# Nanobody edits against a LysR substrate-binding domain

One loop glutamate stood out at the binding site, because the starting nanobody held it by both side chain and backbone. It belonged to the target, a LysR substrate-binding domain-containing protein from Nocardioidaceae. All structures and binding outcomes here were predicted by computation, and none was measured.

Target sequence: MDQMRVAFVPGVTPDKWKKVWWEKNPRIRFELIPIQEDVQRSVLDDGTADMVIARLPVDLDSPAPLHCVRLYDEVQVVVAAKEHFVAAVEDQDVVAMADLDGEQLVQPHPSGWTPSADQLSFPEMSVKDAIEVAASGTGIVIVPMSIARLHHRKDVVQRAVDLEPTNVALIWLRDADSPVHQDFVGVARGRRAGSSRG

Starting nanobody (VHH): QVQLVESGGGMVQPGGSLRLSCAASGFTFRVSDMHWVRRAPGKGPEWVSVIIPRIGIVSYADSVEGRFTISRDNAKNTLYLQMNSLKPEDTALYYCAKNARRRFERPHFYWGQGTQVTVSS

Structure prediction before any mutation:
Amino acid sequence: MDQMRVAFVPGVTPDKWKKVWWEKNPRIRFELIPIQEDVQRSVLDDGTADMVIARLPVDLDSPAPLHCVRLYDEVQVVVAAKEHFVAAVEDQDVVAMADLDGEQLVQPHPSGWTPSADQLSFPEMSVKDAIEVAASGTGIVIVPMSIARLHHRKDVVQRAVDLEPTNVALIWLRDADSPVHQDFVGVARGRRAGSSRG
Amino acid sequence: QVQLVESGGGMVQPGGSLRLSCAASGFTFRVSDMHWVRRAPGKGPEWVSVIIPRIGIVSYADSVEGRFTISRDNAKNTLYLQMNSLKPEDTALYYCAKNARRRFERPHFYWGQGTQVTVSS
């Protein structure tokens, strides 16, 4: 194969992997394709991309089996107005989900967690708009830290919550696996001096 | 100082309508999220609706969606709740509310005195 097209979901910053790739594979064209999470599987099936840096979970078996290599975990954060009590929590400390039971959750969380307080039904909206609702003080948003950073605002804070982290993984079709795919696996799993990742 | 004064409550038969008003002062009304909250006899507070001017959206509790409409008149600093197809379960003391935005505290709201809505045959 004479090119490598790698799709990536929001919050992933793959540019340093592109640089390392070119150092190892100067003759193979390399393209980064930004996508939304809702198409992270289908871009492999329709041939739009050769590999995807995806956020798990993903169906690894249907319509065709995938290889899946976990790359890193993402901390989940609550995003709230700057005045919100979570802002008093030290940056390294974690907010218990029980402390959020009195809140309005602007968007459903994929874990199925919801505050015990009666919830208003917010219209469907983008994560950016949901964070604007959080900035107003009416509700909270719970997202991976990388997503909170993508939509940062001076009038919100973000604090880690005690939910299981989300996982970012490299996925590709098993039947399309090649030495070029394995070269990118090596780049993405790259081990830096002093890294504790194994 | 924030002041909120509700009016427009009363007695109505099931299926009837009422329009509640909330006169607001002491803050910049046009940019503030405003809430309707109700307290039925022997129950805790129930959030009914919110209007969020920043992004131009409104939200409702499932129990009132399709029957109640929140609105505002920025020129009069007045919040409204149009209540149609009223049911006995809507009987409550209705408050308008504004988030106090007190730093590092759990959510705290300014409330009015409330206006009573009674739905009975």
């Amino acid at each position: 194969m004479d090119q490598m097209r790698v799709a990536f979901v929001p919050g992933v910053t793959p540019d340093k992997w592109k640089k390392v790739w070119w150092e190892k594979n100067p003759r193979i064209r390399f393209e980064l394709i930004p996508i939304q999470e809702d198409v992270q599987r289908s871009v492999l099936d329709d041939g739009t991309a050769d590999m995807v840096i995806a956020r798990l979970p993903v169906d690894l078996d249907s319509p065709a089996p995938l290889h899946c290599v976990r790359l890193y975990d993402e901390v989940q954060v609550v995003v709230a107005a700057k005045e919100h009590f979570v802002a008093a929590v030290e940056d390294q400390d974690v907010v218990a989900m029980a402390d959020l039971d009195g809140e309005q959750l602007v968007q459903p969380h994929p874990s199925g967690w919801t505050p015990s307080a009666d919830q208003l039904s917010f219209p469907e909206m983008s994560v950016k708009d949901a964070i604007e609702v959080a900035a107003s003080g009416t509700g909270i948003v719970i997202v991976p830290m990388s997503i909170a950073r993508l939509h940062h605002r001076k009038d919100v804070v973000q604090r880690a919550v005690d939910l299981e982290p989300t996982n970012v993984a490299l996925i590709w079709l098993r039947d399309a696996d090649s030495p070029v795919h394995q070269d990118f696996v090596g780049v993405a799993r790259g081990r830096r001096a002093g890294s504790s990742r194994g | 100082q924030v002041q909120l004064v509700e009016s427009g409550g009363g007695m109505v038969q099931p299926g009837g309508s009422l329009r509640l008003s909330c006169a607001a002062s002491g803050f910049t009304f046009r940019v503030s999220d405003m809430h309707w909250v109700r307290r039925a006899p022997g129950k805790g507070p129930e959030w009914v609706s919110v209007i969020i001017p920043r992004i131009g959206i409104v939200s409702y509790a499932d129990s009132v969606e399709g029957r109640f409409t929140i609105s505002r008149d920025n020129a009069k600093n007045t919040l409204y709740l149009q209540m149609n197809s009223l049911k006995p379960e809507d009987t409550a003391l209705y408050y308008c509310a504004k988030n106090a935005r007190r730093r590092f505290e759990r959510p705290h709201f300014y409330w009015g005195q409330g206006t009573q809505v009674t739905v009975s045959s």

Numbering is sequential along each chain and follows no antibody scheme. At the start, the binder's CDR3 engaged that glutamate, E83, while CDR2 lay along target L120 to P123 and CDR1 reached target S136 and T138. Each mutant was made from the best design so far, called the baseline.

## D33S, P53L and F104G

After D33S, P53L and F104G, the binder was predicted to bind far more loosely. Binder D33 had hydrogen-bonded to target S136 and T138, and F104 had rested on target A87 and A88, while P53 had no stable contact. The mutant could not be placed reliably, so the damage could not be traced to one edit.

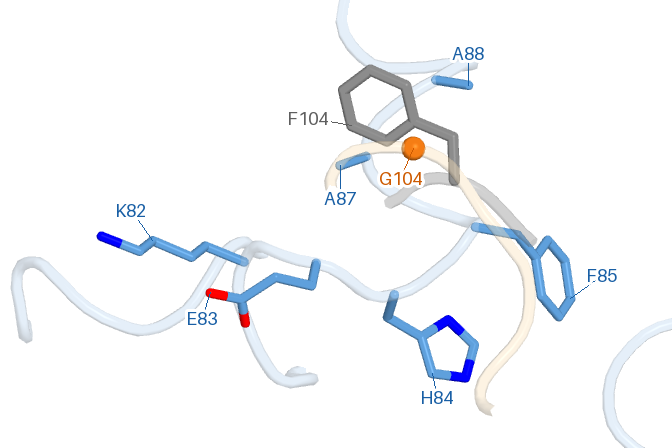
F104G near target E83, F85, A87 and A88, with the old side chain gray, the new residue orange and the target blue. Only one of the repeated predictions is pictured each time, with dashes for its possible hydrogen bonds; the discussion ignores those that don't recur across predictions.

## S59D and R101K

The computed outcome of S59D with R101K was a much less stable complex. Binder S59 had hydrogen-bonded to the target's S121 backbone, and R101 had linked target E83 to the backbone of A135 and S136. No dependable structure emerged, but lysine keeps arginine's charge without its broad hydrogen-bonding group and may not span both sites.

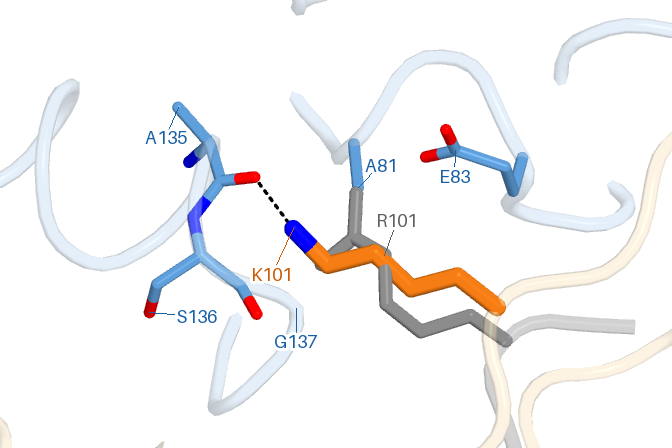
R101K beside target E83, A135 and S136.

## R54K and P107G

The predicted binding outlook for R54K with P107G was positive, and both edits entered the baseline. In CDR2, R54 had formed a salt bridge with target D155. K54 instead paired with target E132 and lay against it, though the like-charged target R153 stayed close. In CDR3, P107 had only grazed the target and G107 made no steady contact. The new charge pairing may have helped, but so may a more flexible CDR3.

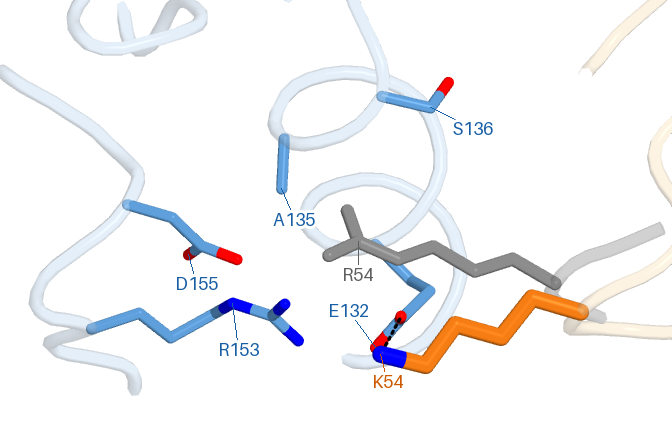
R54K among target E132, R153 and D155.

## D33S, V50T and F104L

As modelled, D33S, V50T and F104L amounted to a large loss for binding, and no clear pose was found. Serine may fall short of target S136 and T138, threonine added polarity where binder V50 had met target L120, and leucine replaced the ring that had covered target A87 and A88. Any of these could have contributed.

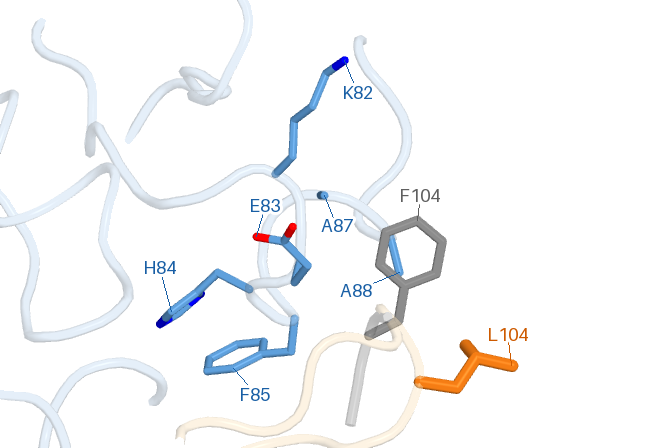
F104L near target E83, A87 and A88.

## V58D, S59G and R106G

The V58D, S59G and R106G mutant looked like a better binder in prediction and became the baseline. Binder S59 had hydrogen-bonded to the backbone of target S121 and F122, which G59 only brushed. Position 58 stayed marginal, and G106 gave up the contact with target F85.

Elsewhere, binder I52 gained target F122 and binder R103 took over F85, while hydrogen bonds to the target backbone at A135 and E83 disappeared. These contacts did not readily explain the gain, although glycine may have let CDR2 settle more comfortably.

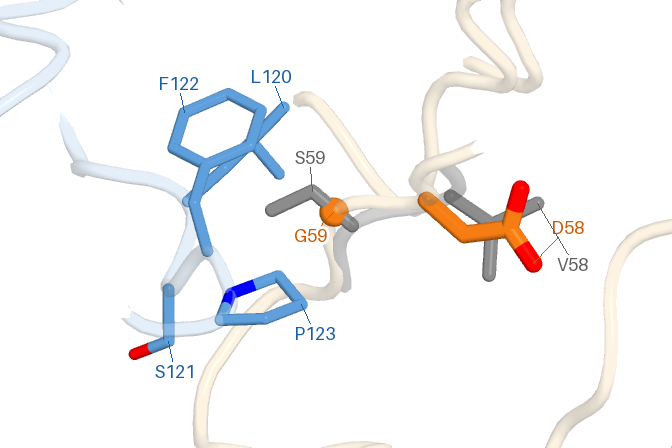
S59G and V58D along target L120, S121, F122 and P123.

## G59S and R101G

Against the target, the G59S and R101G mutant was predicted to perform far worse than the baseline. Serine recovered its hydrogen bonds to target S121 and F122, but binder V50 lost its contact with F122. G101 could not keep the salt bridge to target E83. The restored bonds apparently did not offset these losses.

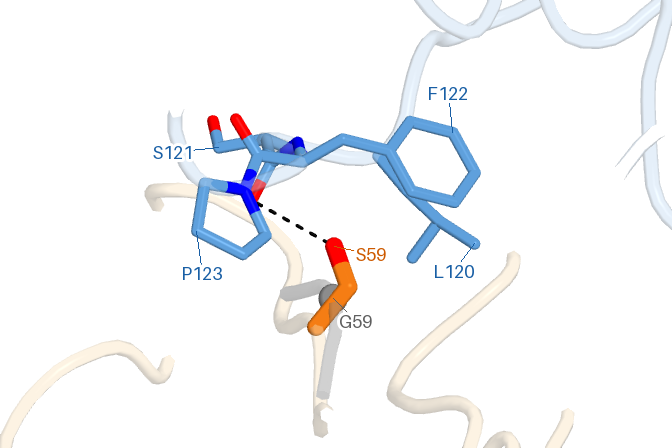
G59S beside target L120, S121 and F122.

## D58E and G59R

After D58E and G59R, the binder was expected to bind much more weakly. Both original residues had only skimmed the target loop around S121. With no trustworthy pose the cause stayed uncertain, though a long arginine may not fit where glycine had sat.

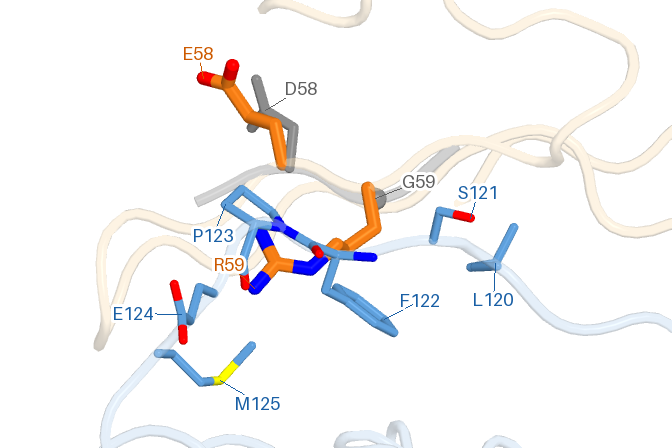
G59R and D58E, laid onto the earlier design's pose, along target L120 to M125.

## D33S and D58I

D33S with D58I strongly destabilized the modelled complex, leaving no reliable placement. Binder D58 had hardly met the target, whereas D33 had bonded to target S136 and T138. A carboxylate suits such hydroxyl-bearing partners, which made D33S the likelier cause, although it was not tested alone.

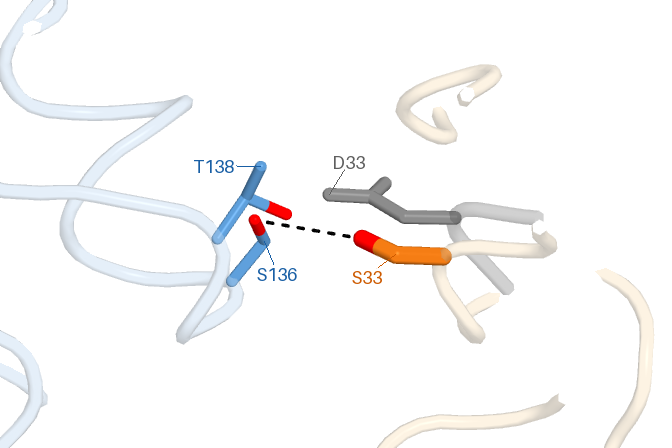
D33S facing target S136 and T138.

## V50L, K54Q and I57L

The computed outlook for V50L, K54Q and I57L was strongly negative, and the pose was unresolved. Neutral glutamine could not preserve the salt bridge from binder K54 to target E132. The leucines kept hydrophobicity but changed shape, perhaps spoiling the fit of V50 against target L120 and F122, or of I57 against target P123 and M125.

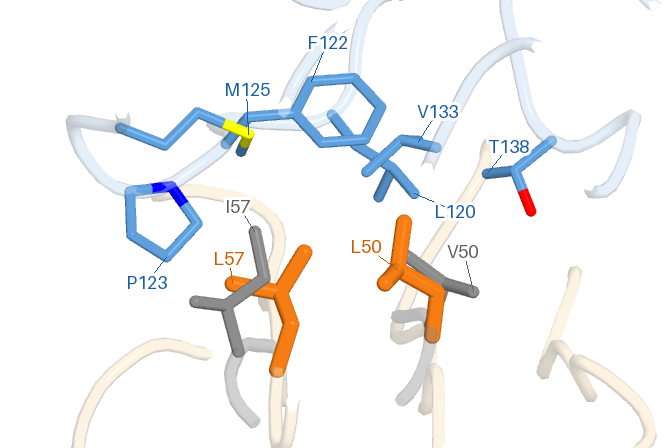
V50L and I57L near target L120, F122, P123 and M125.

## D58V and G106R

By the prediction, D58V with G106R was a gain for binding, and both reversions were carried forward. Binder R106 lay against target F85 and hydrogen-bonded to the target's D99 backbone, a dual role suited to arginine's long stem and polar tip. Binder R101 and F104 regained their bonds to the target backbone at A135 and E83, while binder I52 and R103 released target F122 and F85. V58 remained peripheral, so the contacts pointed to R106 without proving it responsible.

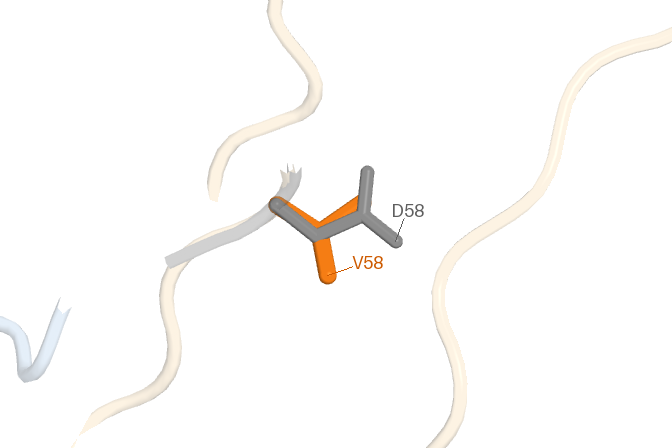
D58V, with no target residue close enough to be drawn.

## V58I and G59S

In the models, the V58I and G59S mutant looked like a far worse binder than the baseline. I58 scarcely reached the target. S59 again bonded to the backbone of target S121 and F122, but binder V50 lost target F122 and framework W47 lost target Q104. Even a small side chain at 59 may have held the neighboring surfaces apart.

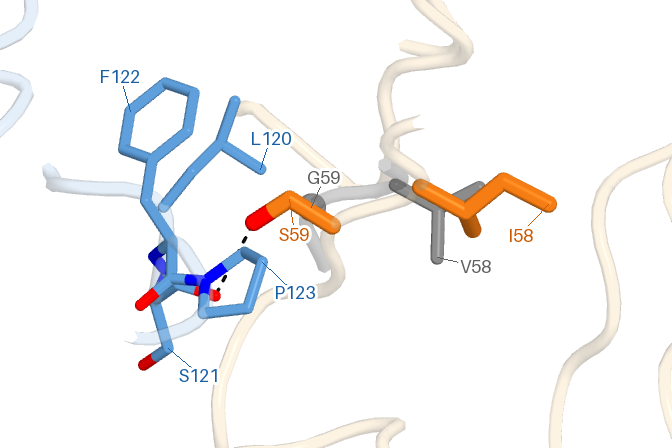
G59S and V58I along target L120 to P123.

## H35T and I55N

The H35T and I55N mutant performed far worse in prediction and gave no convincing pose. Binder H35 had leaned on target T138, and I55 on the target helix at D129 and E132. Threonine is shorter than histidine and asparagine more polar than isoleucine, so either could have weakened the packing.

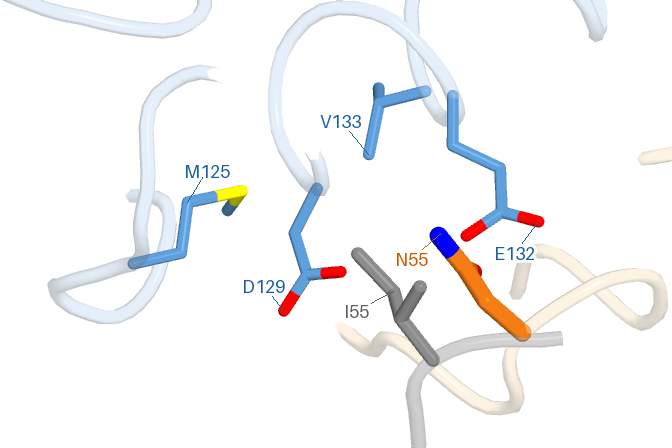
I55N near target D129, E132 and V133.

## V50F and R106K

After V50F and R106K, predicted binding was far looser. Binder F50 still touched target L120 and F122, but binder W47 lost target Q104, possibly because the larger ring shifted the interface. K106 kept target F85 yet lacked arginine's hydrogen bond to the target's D99 backbone.

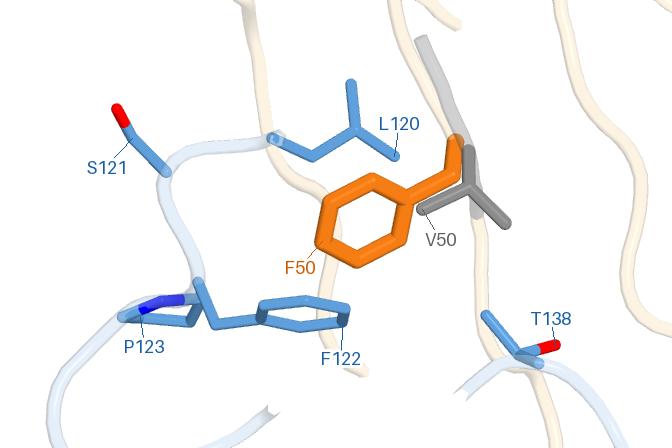
V50F beside target L120, F122 and T138.

## D33I and R101W

The modelled outcome of D33I with R101W was a severely destabilized complex, with no settled pose. Isoleucine's side chain cannot hydrogen-bond to target S136 and T138, and tryptophan cannot form a salt bridge with target E83. Hydrophobic bulk seemed a poor match for this polar patch.

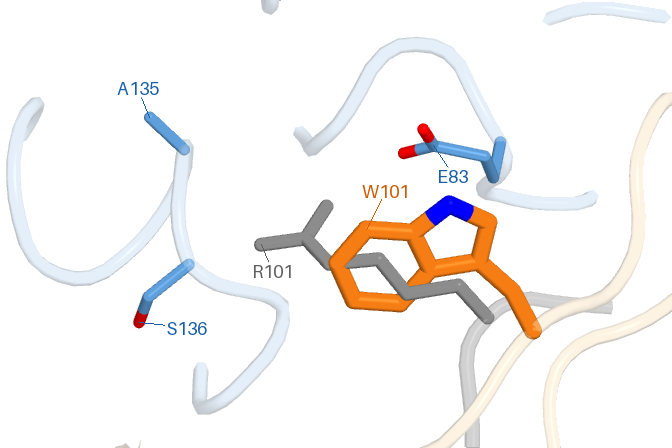
R101W, laid onto the earlier design's pose, near target E83, A135 and S136.

## I55V and G59S

For I55V with G59S, the predicted outlook was sharply negative. Binder V55 kept target D129 and E132 and added V133, and S59 restored its bonds to the target backbone. However, binder W47 and V50 again lost target Q104 and F122, and binder N99 switched its backbone partner from target S136 to G137. The recurring pattern cast more suspicion on serine than on valine.

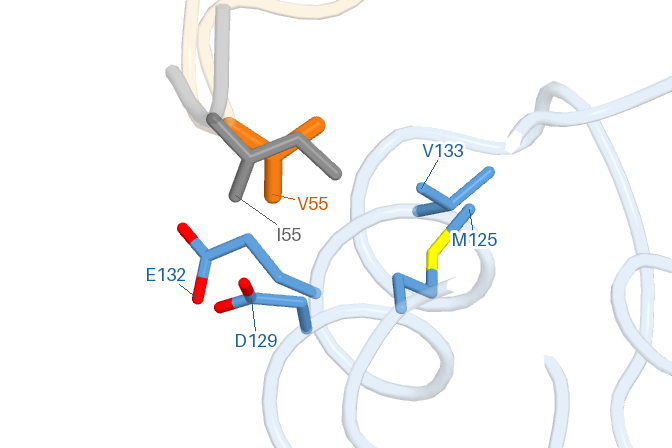
I55V beside target D129, E132 and V133.

## I57L and G59I

Judged by the models, I57L with G59I was a heavy loss for binding. Binder I59 pressed against target S121 to P123, while L57 kept target P123 but lost M125. Binder W47 and V50 parted from target Q104 and F122, and binder K54 lost its salt bridge. Local packing at 59 seemed to come at the expense of the wider interface.

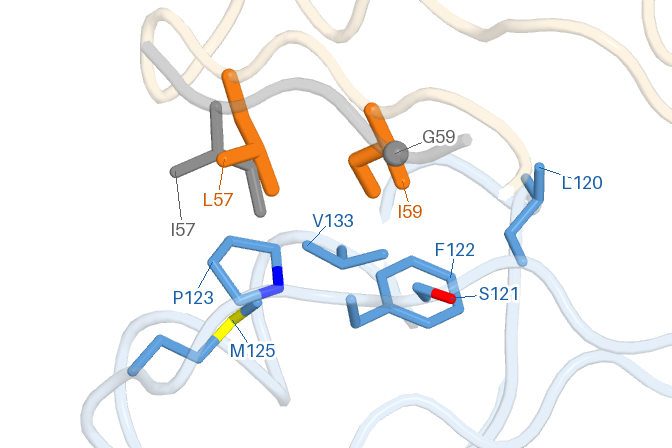
G59I and I57L near target S121, F122, P123 and M125.

## The final design: R54K, S59G and P107G

The best design was the baseline reached with D58V and G106R: QVQLVESGGGMVQPGGSLRLSCAASGFTFRVSDMHWVRRAPGKGPEWVSVIIPKIGIVGYADSVEGRFTISRDNAKNTLYLQMNSLKPEDTALYYCAKNARRRFERGHFYWGQGTQVTVSS

It was predicted to bind far better than the start, with a confidently modelled interface. Only S59G separated it from the lower-ranked R54K and P107G baseline, which isolated that glycine as favorable. R54K and P107G were never tested apart.

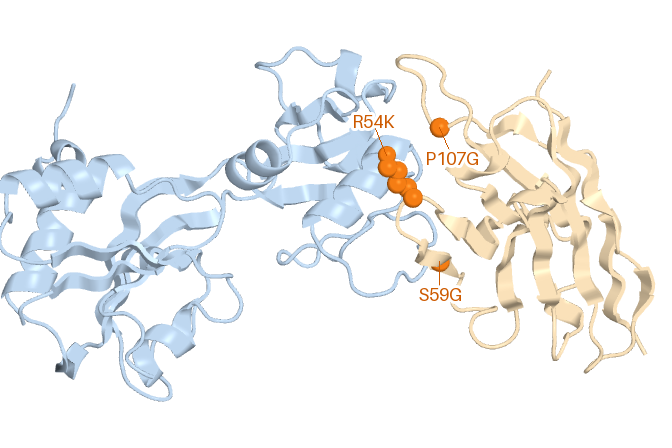
The whole final complex, with the target pale blue, the binder pale orange and the side chains that differ from the start as orange spheres.

## What this target wanted

The predictions favored a polar center on the binder: aspartate at 33 for target S136 and T138, and arginine at 101 for target E83 and the nearby backbone. In CDR3 they also favored phenylalanine at 104 over target A87 and A88, and arginine at 106 for target F85 and D99.

In CDR2, the preferred design placed branched hydrophobic V50, I52, I55 and I57 against the target's L120 to M125 stretch and adjoining helix, with K54 pairing with target E132. Binder H35, W47, Y60, D62 and N99 supplied supporting contacts. Position 59 did best as glycine, even though serine made more hydrogen bonds there.

The predictions disfavored mutants that put a side chain at 59, reshaped V50, or replaced D33, R101 or F104. Because those edits always came with others, each warning was an inference from the pattern.